# Reading an Interface: A Two-Helix Minibinder on a Bacteroidales Acyltransferase Domain

## The starting design and how it sits

The target is a phospholipid/glycerol acyltransferase domain-containing protein from Bacteroidales, a member of a family that attaches acyl chains to lipid precursors. The binder is a 65-residue minibinder made of two helices joined by a loop.

Target sequence: MKYLARFIMWLAGWRYKGELPQVKKAVIISVPHTSNWDFVWGELAFLSQGIPAYILMKKEFFFFPLGLLLRALRVIPVDRGKKDSHLVQQMIAEFNKRDSMYLCITPEGSRKKRKKWKKGFLVIAKAAGVPVYLGRIDYKEKFCEIGPLFYPTEDVEADLNYIMQTYKDAHPKHPEQFSWGED

Starting binder sequence: SRKRRIRGELALLMFAQFIIVFGQMLDDDDDDDDGFTPEEREMMIEEFKEMVVFFEKVLKELEKL

Here is the predicted structure of the unmutated complex.
Amino acid sequence: MKYLARFIMWLAGWRYKGELPQVKKAVIISVPHTSNWDFVWGELAFLSQGIPAYILMKKEFFFFPLGLLLRALRVIPVDRGKKDSHLVQQMIAEFNKRDSMYLCITPEGSRKKRKKWKKGFLVIAKAAGVPVYLGRIDYKEKFCEIGPLFYPTEDVEADLNYIMQTYKDAHPKHPEQFSWGED
Amino acid sequence: SRKRRIRGELALLMFAQFIIVFGQMLDDDDDDDDGFTPEEREMMIEEFKEMVVFFEKVLKELEKL
Repeated sequence: MKYLARFIMWLAGWRYKGELPQVKKAVIISVPHTSNWDFVWGELAFLSQGIPAYILMKKEFFFFPLGLLLRALRVIPVDRGKKDSHLVQQMIAEFNKRDSMYLCITPEGSRKKRKKWKKGFLVIAKAAGVPVYLGRIDYKEKFCEIGPLFYPTEDVEADLNYIMQTYKDAHPKHPEQFSWGED
Repeated sequence: SRKRRIRGELALLMFAQFIIVFGQMLDDDDDDDDGFTPEEREMMIEEFKEMVVFFEKVLKELEKL
């Protein structure tokens, strides 16, 4: 699987840029997110480097036999009907189960033009005591990277603003759908 | 055989990619809770078609090996 992912990326002219993760546990954000292709290149990049990436999906998809497949793909079921505090506690528990875990989150959501970034990734990272990798998918240079580490502070709003500004020169697949906090 | 194993791995990778993409699209909690606009739906369909075409090209290149 690793070498097939590398072959596919090489064939398409895509590459993984930078170093492997230097910490065992982190949140990785994947930004910009304007296209379903972002999931393809992001997943291929993780597979090509052997990075154990986990994603979240609502628990309603975890019926037999699909639930078994999703768990094998490192997808974690979540109850979207519960308060955000329940999600945070669940993620702390998931991080504590493992020696290494990278939780992948797309903070922009699905509606790019008018959506503000969601703060959930910062809340989870802060509560779990893990840093955030500022991941990037770039369609101009055709690369994926996990990016630099960011350590959450006590000021979530300032943290979010700072992170959003690091993406002002990003190259998404659909630039008209990306917002980095410009007013 | 080696070629059968590689084709099996490609099929599994393609299936996993489409399941994850489709699941993430349906797991989306839009603020308006109104689902996808016709324009968003057309973009998603077109991107799925592009993905099929791309993986067909991958298969053809693997057959050359």

The structures are computed models, and each effect reported here rests on how a structure prediction model rates the interface, not on a measurement.

In the starting model, helix 1 of the binder runs along a largely greasy surface. Its Leu13 sits against Met1, Leu4 and Leu44 of the target, while Phe15, Ala16 and Ile19 meet target Leu69, Leu73 and Leu66. Near the end of this helix the character changes: binder Asp27 forms a salt bridge with target Arg80, and a run of aspartates leads into the loop, close to a basic patch that includes target Arg111 and Lys112.

Helix 2 of the binder returns across the target's Trp37. Binder Glu47 hydrogen-bonds to target Ser35, Asn36 and His174, binder Glu50 hydrogen-bonds to Trp37, and binder Phe54 nestles among target Ile8, Ala12, Trp37 and Trp41. This design is the first reference. Each mutant below is compared with the reference of the moment, which changes only when a mutant is predicted to do better.

## The middle of helix 1 and the helix 2 face

The first mutant carries two substitutions, Gln17→Trp in helix 1 and Glu61→Ile near the end of helix 2. Introduced into the binder, they give a predicted affinity that is compromised, so the reference stays. Gln17 rests on target Glu43; Trp17 keeps that contact and adds target Phe39, Val40 and Leu44. Ile61 touches the same target residues as Glu61 did, Phe7 and Leu11. Elsewhere, binder Leu13 loses target Leu44, and the side chains of Gln24 and Glu47 each lose a hydrogen bond, to the backbone of target Leu56 and to target Asn36. A likely reason is that the large indole gains surface at its neighbours' expense, though the pair leaves the blame unassigned.

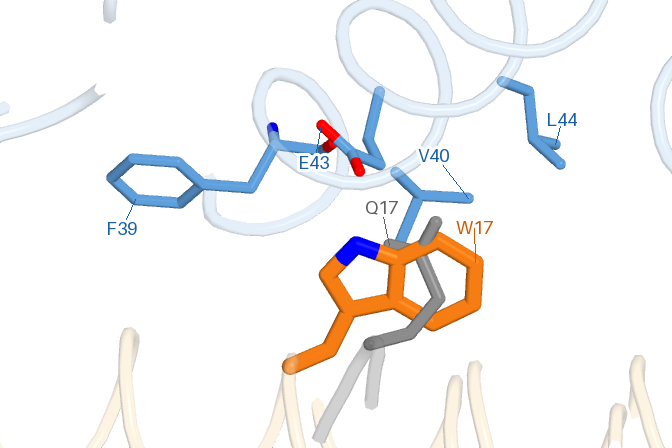
Close-up of Gln17→Trp, with the old side chain in gray, the new one in orange and target residues Phe39, Val40, Glu43 and Leu44 in blue. The close-ups each come from a single predicted structure, whose polar contacts are dashed; a bond that most other predictions lack is treated as absent in the text.

The next mutant combines Leu26→Val, toward the end of helix 1, with Phe55→Leu in helix 2. The predicted verdict on the pair is reduced binding, and the reference is kept. Leu26 sits against target Phe61, and its backbone hydrogen-bonds to target Lys58. Val26 keeps Phe61 but loses the backbone bond. Phe55 only grazes target Ile8, and Leu55 has no lasting contact at all. Both new side chains are smaller, so a little lost apolar contact may contribute; the model does not say which matters more.

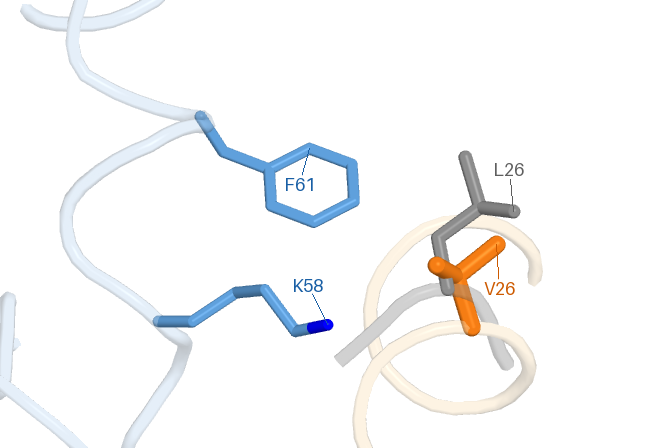
Close-up of Leu26→Val, with target residues Lys58 and Phe61.

Now Leu13→Trp in helix 1 is paired with Glu47→Met in helix 2. What the two do to predicted binding is weaken it severely, and the reference is unchanged. Before, Leu13 fills a space beside target Met1, Leu4 and Leu44, and Glu47 makes its hydrogen bonds to target Ser35, Asn36 and His174. Afterwards the model no longer places the binder reliably, so there are no new contacts to interpret. Methionine cannot replace the hydrogen bonds of a carboxylate, which is one plausible cause, but the much bulkier Trp13 could be another.

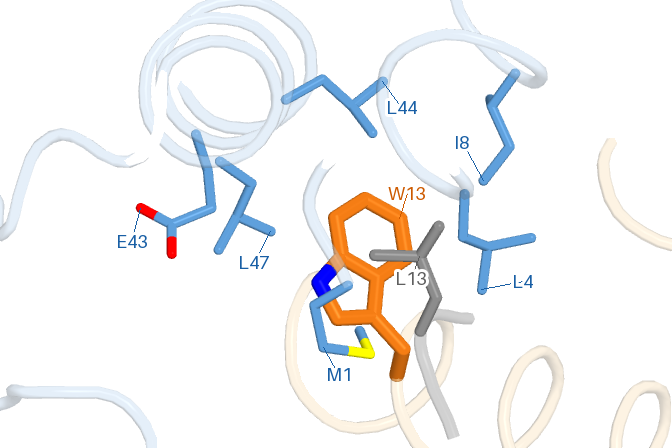
Close-up of Leu13→Trp, with target residues Met1, Leu4, Ile8, Glu43, Leu44 and Leu47.

## Where helix 1 meets the basic patch

Shown here is the binder carrying Gly23→Leu and Leu26→Lys, both in helix 1, which is predicted to outperform the reference in binding the target. Gly23 has no side chain and only brushes target Met57 and Phe61. Leu23 reaches both, plus target Leu66 and Leu70. Lys26 still lies against Phe61 but loses the backbone hydrogen bond to target Lys58, the same loss seen with Val26, so that loss alone need not be decisive. Filling an apolar space with leucine is a reasonable explanation for the gain, although Lys26 arrives with it and its share is unknown. Both substitutions are carried forward.

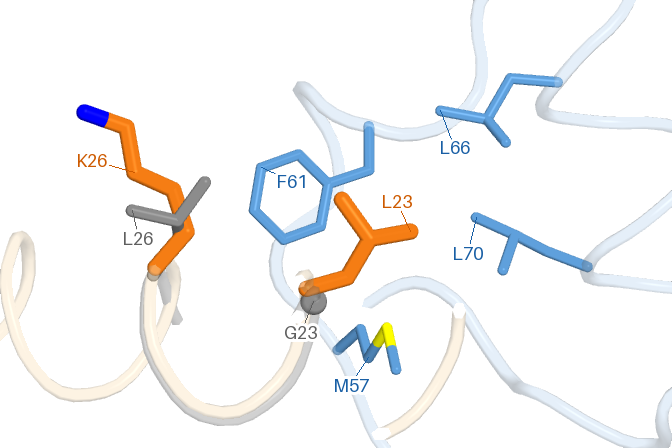
Close-up of Gly23→Leu and Leu26→Lys, with target residues Met57, Phe61, Leu66 and Leu70.

One step along the same helix comes Asp28→Glu. Introduced into the new reference, it gives a predicted affinity that is improved. Asp28 lies at the edge of target Gly109 and Arg111 without a firm interaction. Glu28 hydrogen-bonds to target His33 and forms a salt bridge with target Arg111. The two side chains carry the same charge, so the extra length of glutamate is the probable difference. Because this substitution is made alone, the predicted gain belongs to it. Glu28 joins the reference.

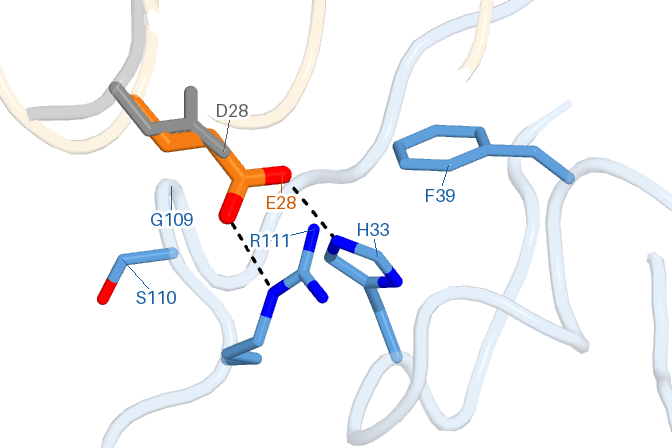
Close-up of Asp28→Glu, with target residues His33, Phe39, Gly109, Ser110 and Arg111.

## The loop and the start of helix 2

The next mutant has Gly35→Pro in the loop and Met43→Arg early in helix 2. The predicted verdict is unchanged binding, and neither is carried forward. Pro35 keeps the backbone hydrogen bond that Gly35 makes to target Lys112. Arg43 keeps Met43's contact with target His174 and adds a salt bridge with target Glu176 and a hydrogen bond to target Gln177. Meanwhile the salt bridge to Lys112 passes from binder Asp32 to binder Asp34. The contacts do not explain why Arg43's additions bring no predicted benefit; a hidden cost from either substitution is possible.

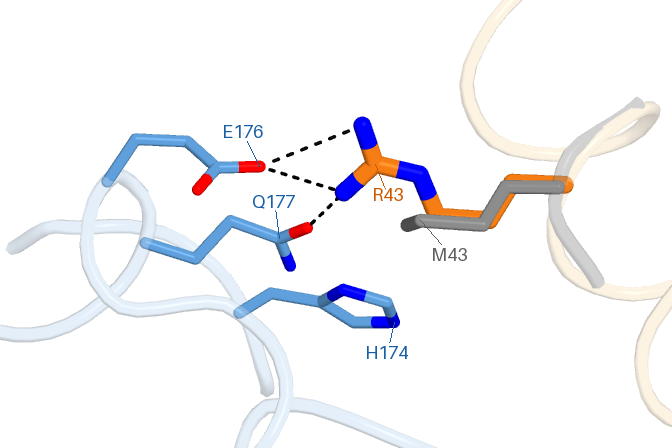
Close-up of Met43→Arg, with target residues His174, Glu176 and Gln177.

## Back along helix 1

Phe22→Tyr adds a single hydroxyl group in helix 1. What it does to predicted binding is leave it much as it is, and the reference keeps Phe22. Neither side chain has a steady contact with the target. A small change away from the interface would be expected to matter little, and this one fits that expectation.

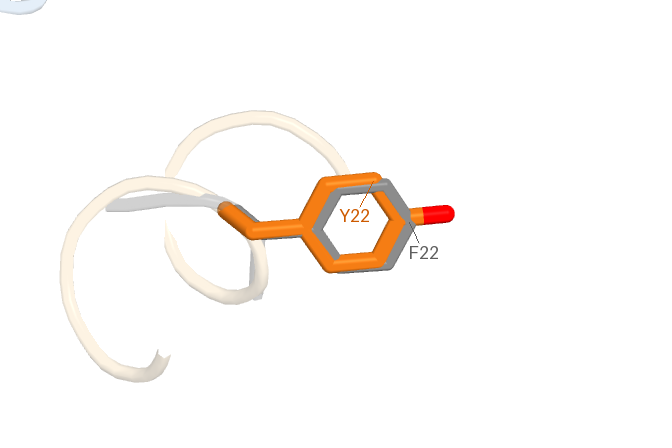
Close-up of Phe22→Tyr, where no target residue is close enough to be drawn.

Shown next is the binder carrying Gln17→Arg, which is predicted to underperform the reference by a wide margin. The reference keeps Gln17. On paper the substitution looks attractive, since Arg17 stays against target Glu43 and forms a salt bridge with it. However, binder Leu13 loses target Ile8 and Leu44, and binder Phe15 loses target Leu69. Position 17 also lies close to target Phe39, Val40 and Leu44, so placing a full charge beside apolar side chains may cost more than the salt bridge returns.

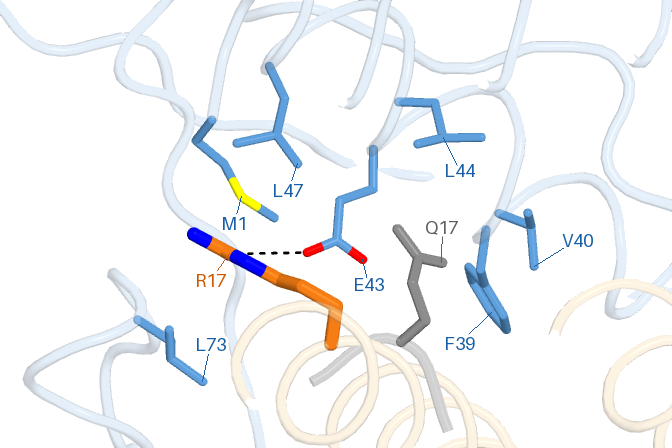
Close-up of Gln17→Arg, with target residues Met1, Phe39, Val40, Glu43, Leu44, Leu47 and Leu73.

Leu12→Phe, also in helix 1, gives a predicted affinity that is conserved when introduced into the binder, and it is not carried forward. Leu12 hardly meets target Met1, whereas Phe12 rests against target Leu69 and Leu73. In exchange, binder Leu13 loses target Ile8 and binder Ile19 loses target Leu69. The larger aromatic ring probably gains about as much apolar contact as its neighbours give up.

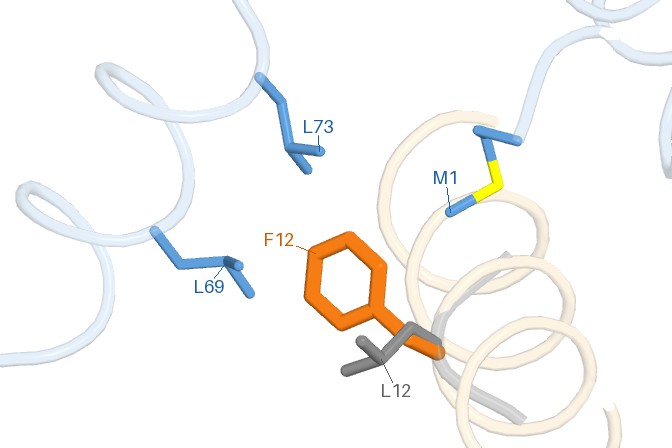
Close-up of Leu12→Phe, with target residues Met1, Leu69 and Leu73.

Leu10→Ala shortens a side chain nearer the start of helix 1. The predicted verdict is again unchanged binding, and Leu10 stays. Both side chains touch target Leu4. Binder Gln17 now hydrogen-bonds to the backbone of target Val40 and reaches Leu44, which may offset what is lost. Those losses are instructive: Leu13 gives up target Ile8 and Leu44, and Phe15 gives up Leu69, exactly as with Arg17. Since the outcome here is neutral, those losses alone are unlikely to account for Arg17's steep predicted drop.

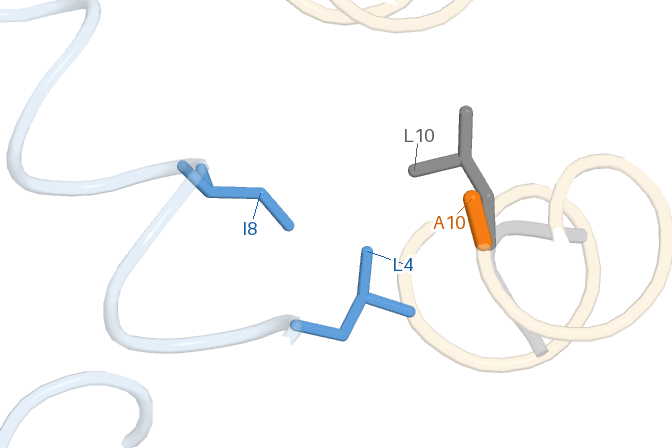
Close-up of Leu10→Ala, with target residues Leu4 and Ile8.

## The helix 2 face again

Glu47→Pro comes with Leu62→His, both in helix 2. What they do to predicted binding is weaken it drastically, and the reference stands. Glu47 hydrogen-bonds to target Ser35, His174 and the backbone of Asn36; Leu62 lies against target Leu4 and Phe7. In the mutant the binder's placement is too uncertain to read any contacts. Proline fits poorly inside a helix and cannot supply glutamate's hydrogen bonds, so it is a natural suspect, but His62 is never tested separately.

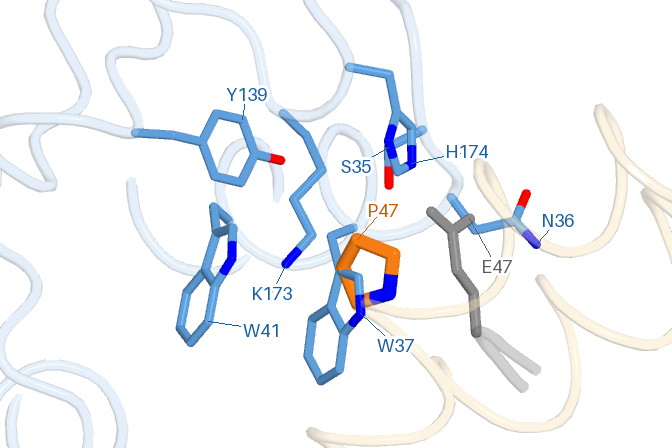
Close-up of Glu47→Pro, laid onto the earlier design's pose, with target residues Ser35, Asn36, Trp37, Trp41, Tyr139, Lys173 and His174.

Shown here is the binder carrying Phe48→His and Phe54→Asp, also both in helix 2, which is predicted to fall far short of the reference, so neither is kept. Phe48 merely skims target Asn36, but Phe54 is surrounded by target Ile8, Ala12, Trp37 and Trp41. Once more the model loses a dependable placement. A negative charge is a poor substitute for an aromatic ring in such apolar company, which makes Asp54 the likelier cause, though not an isolated one.

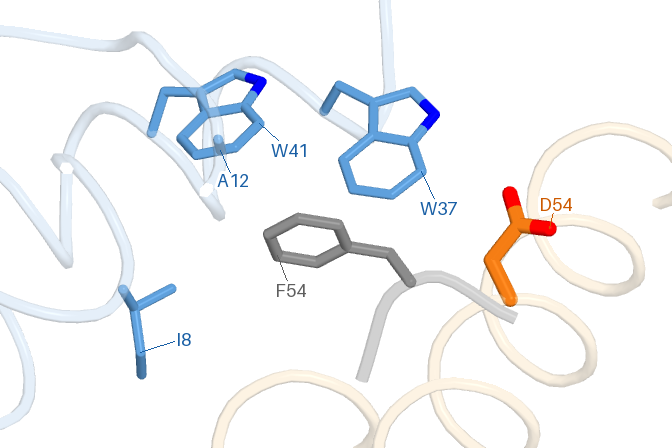
Close-up of Phe54→Asp, with target residues Ile8, Ala12, Trp37 and Trp41.

## Helix 1 and the loop once more

The next mutant joins Gln17→Leu with Val21→Ser, one turn apart in helix 1. Introduced together, they give a predicted affinity that is improved. Leu17 keeps target Glu43 and adds Leu44. Ser21 gives up Val21's contacts with target Asn36 and Phe39, but its side chain hydrogen-bonds to the backbone of Asn36. Nearby, binder Leu10 gains target Phe7 and Ile8, and Met14 gains Ile8, while Leu13, Phe15 and Ile19 each lose a leucine contact. An uncharged, compact side chain probably suits position 17, yet the gain belongs to the pair. Both substitutions enter the reference.

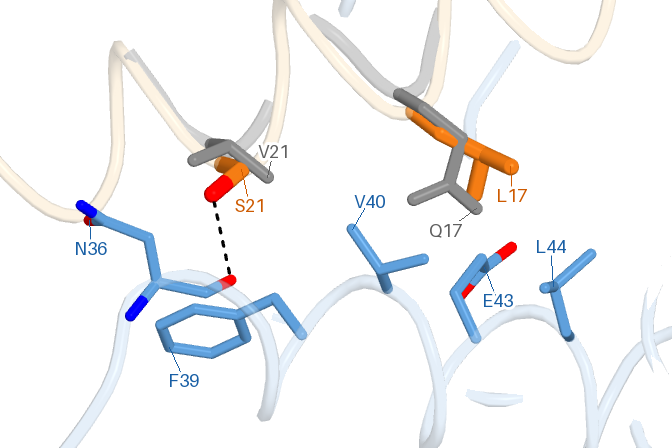
Close-up of Gln17→Leu and Val21→Ser, with target residues Asn36, Phe39, Val40, Glu43 and Leu44.

In the loop, Asp33→Glu lengthens an acidic side chain. The predicted verdict is unchanged binding, and Asp33 remains. Neither residue holds a steady contact with the target, and the charge is the same, so a neutral result is unsurprising. Compare Asp28→Glu, where the same added length meets a partner.

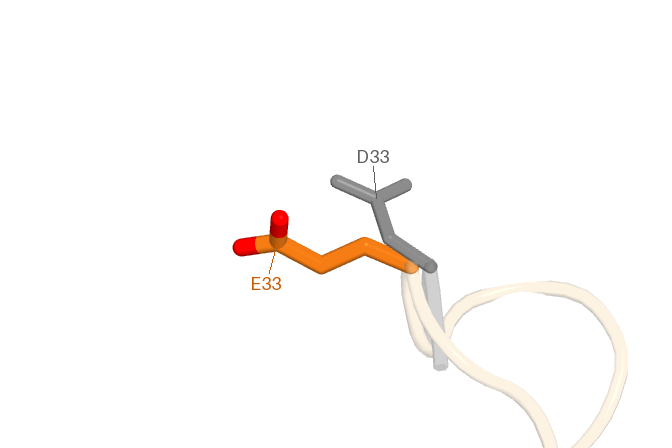
Close-up of Asp33→Glu, where no target residue is close enough to be drawn.

Leu17→Met is then combined with Met25→Asn, both in helix 1. What they do to predicted binding is weaken it, and the reference keeps Leu17 and Met25. Met17 holds target Glu43 and Leu44 and adds Phe39 and Val40. Asn25 exchanges Met25's contact with target Arg111 for hydrogen bonds to Asn36 and Arg111. These look like gains, but binder Leu10 loses target Phe7 and Ile8, and Leu13 loses Leu4. That apolar loss may contribute, although the contacts do not settle the matter.

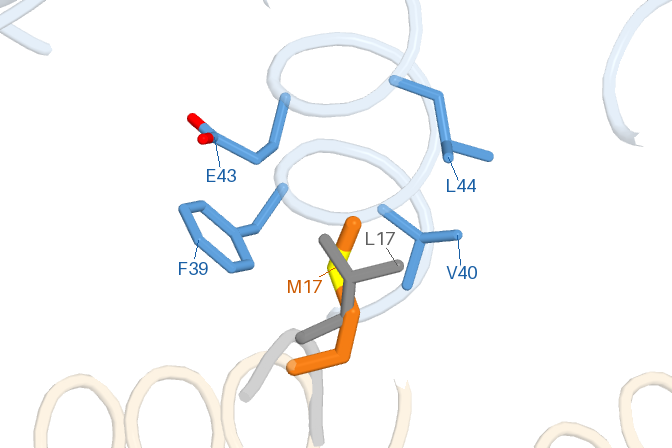
Close-up of Leu17→Met, with target residues Phe39, Val40, Glu43 and Leu44.

## The overall best design

The overall best is therefore the reference carrying Gln17→Leu, Val21→Ser, Gly23→Leu, Leu26→Lys and Asp28→Glu. It is predicted to bind far better than the starting design; whether it binds in reality is unknown.

Final binder sequence: SRKRRIRGELALLMFALFIISFLQMKDEDDDDDDGFTPEEREMMIEEFKEMVVFFEKVLKELEKL

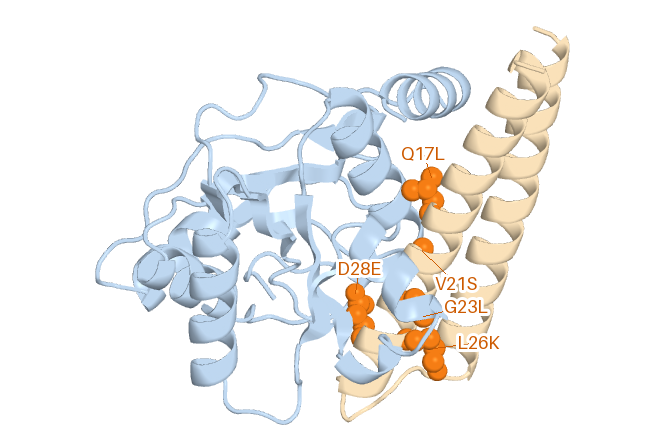
The whole final complex, with the target in pale blue, the binder in pale orange and the side chains that differ from the start as orange spheres.

## What this target wants from a binder

The predictions favor a helix 1 that is apolar where the target is apolar. Leucine at 23 suits the space formed by target Met57, Phe61, Leu66 and Leu70, though it was tested only alongside Lys26. At position 17 leucine is the best choice tried, in company with Ser21. Arginine there is strongly disfavored on its own, while tryptophan and methionine fare worse in pairs, even though all three keep or add contacts. More contacts do not guarantee better predicted binding.

Near the basic patch, the predictions favor acidic side chains long enough to reach a partner. Glu28, tested alone, is the clearest case, meeting target His33 and Arg111. Extra length at 33, with no partner, brings nothing.

On helix 2, the models point to a hydrogen-bonding Glu47 facing target Ser35, Asn36 and His174, and an aromatic Phe54 among Ile8, Ala12, Trp37 and Trp41. Proline or methionine at 47 and aspartate at 54 are best avoided, with the caveat that each was tried with a second substitution. Positions 10, 12 and 22 tolerate the single changes tried, so they offer room to vary but little predicted gain.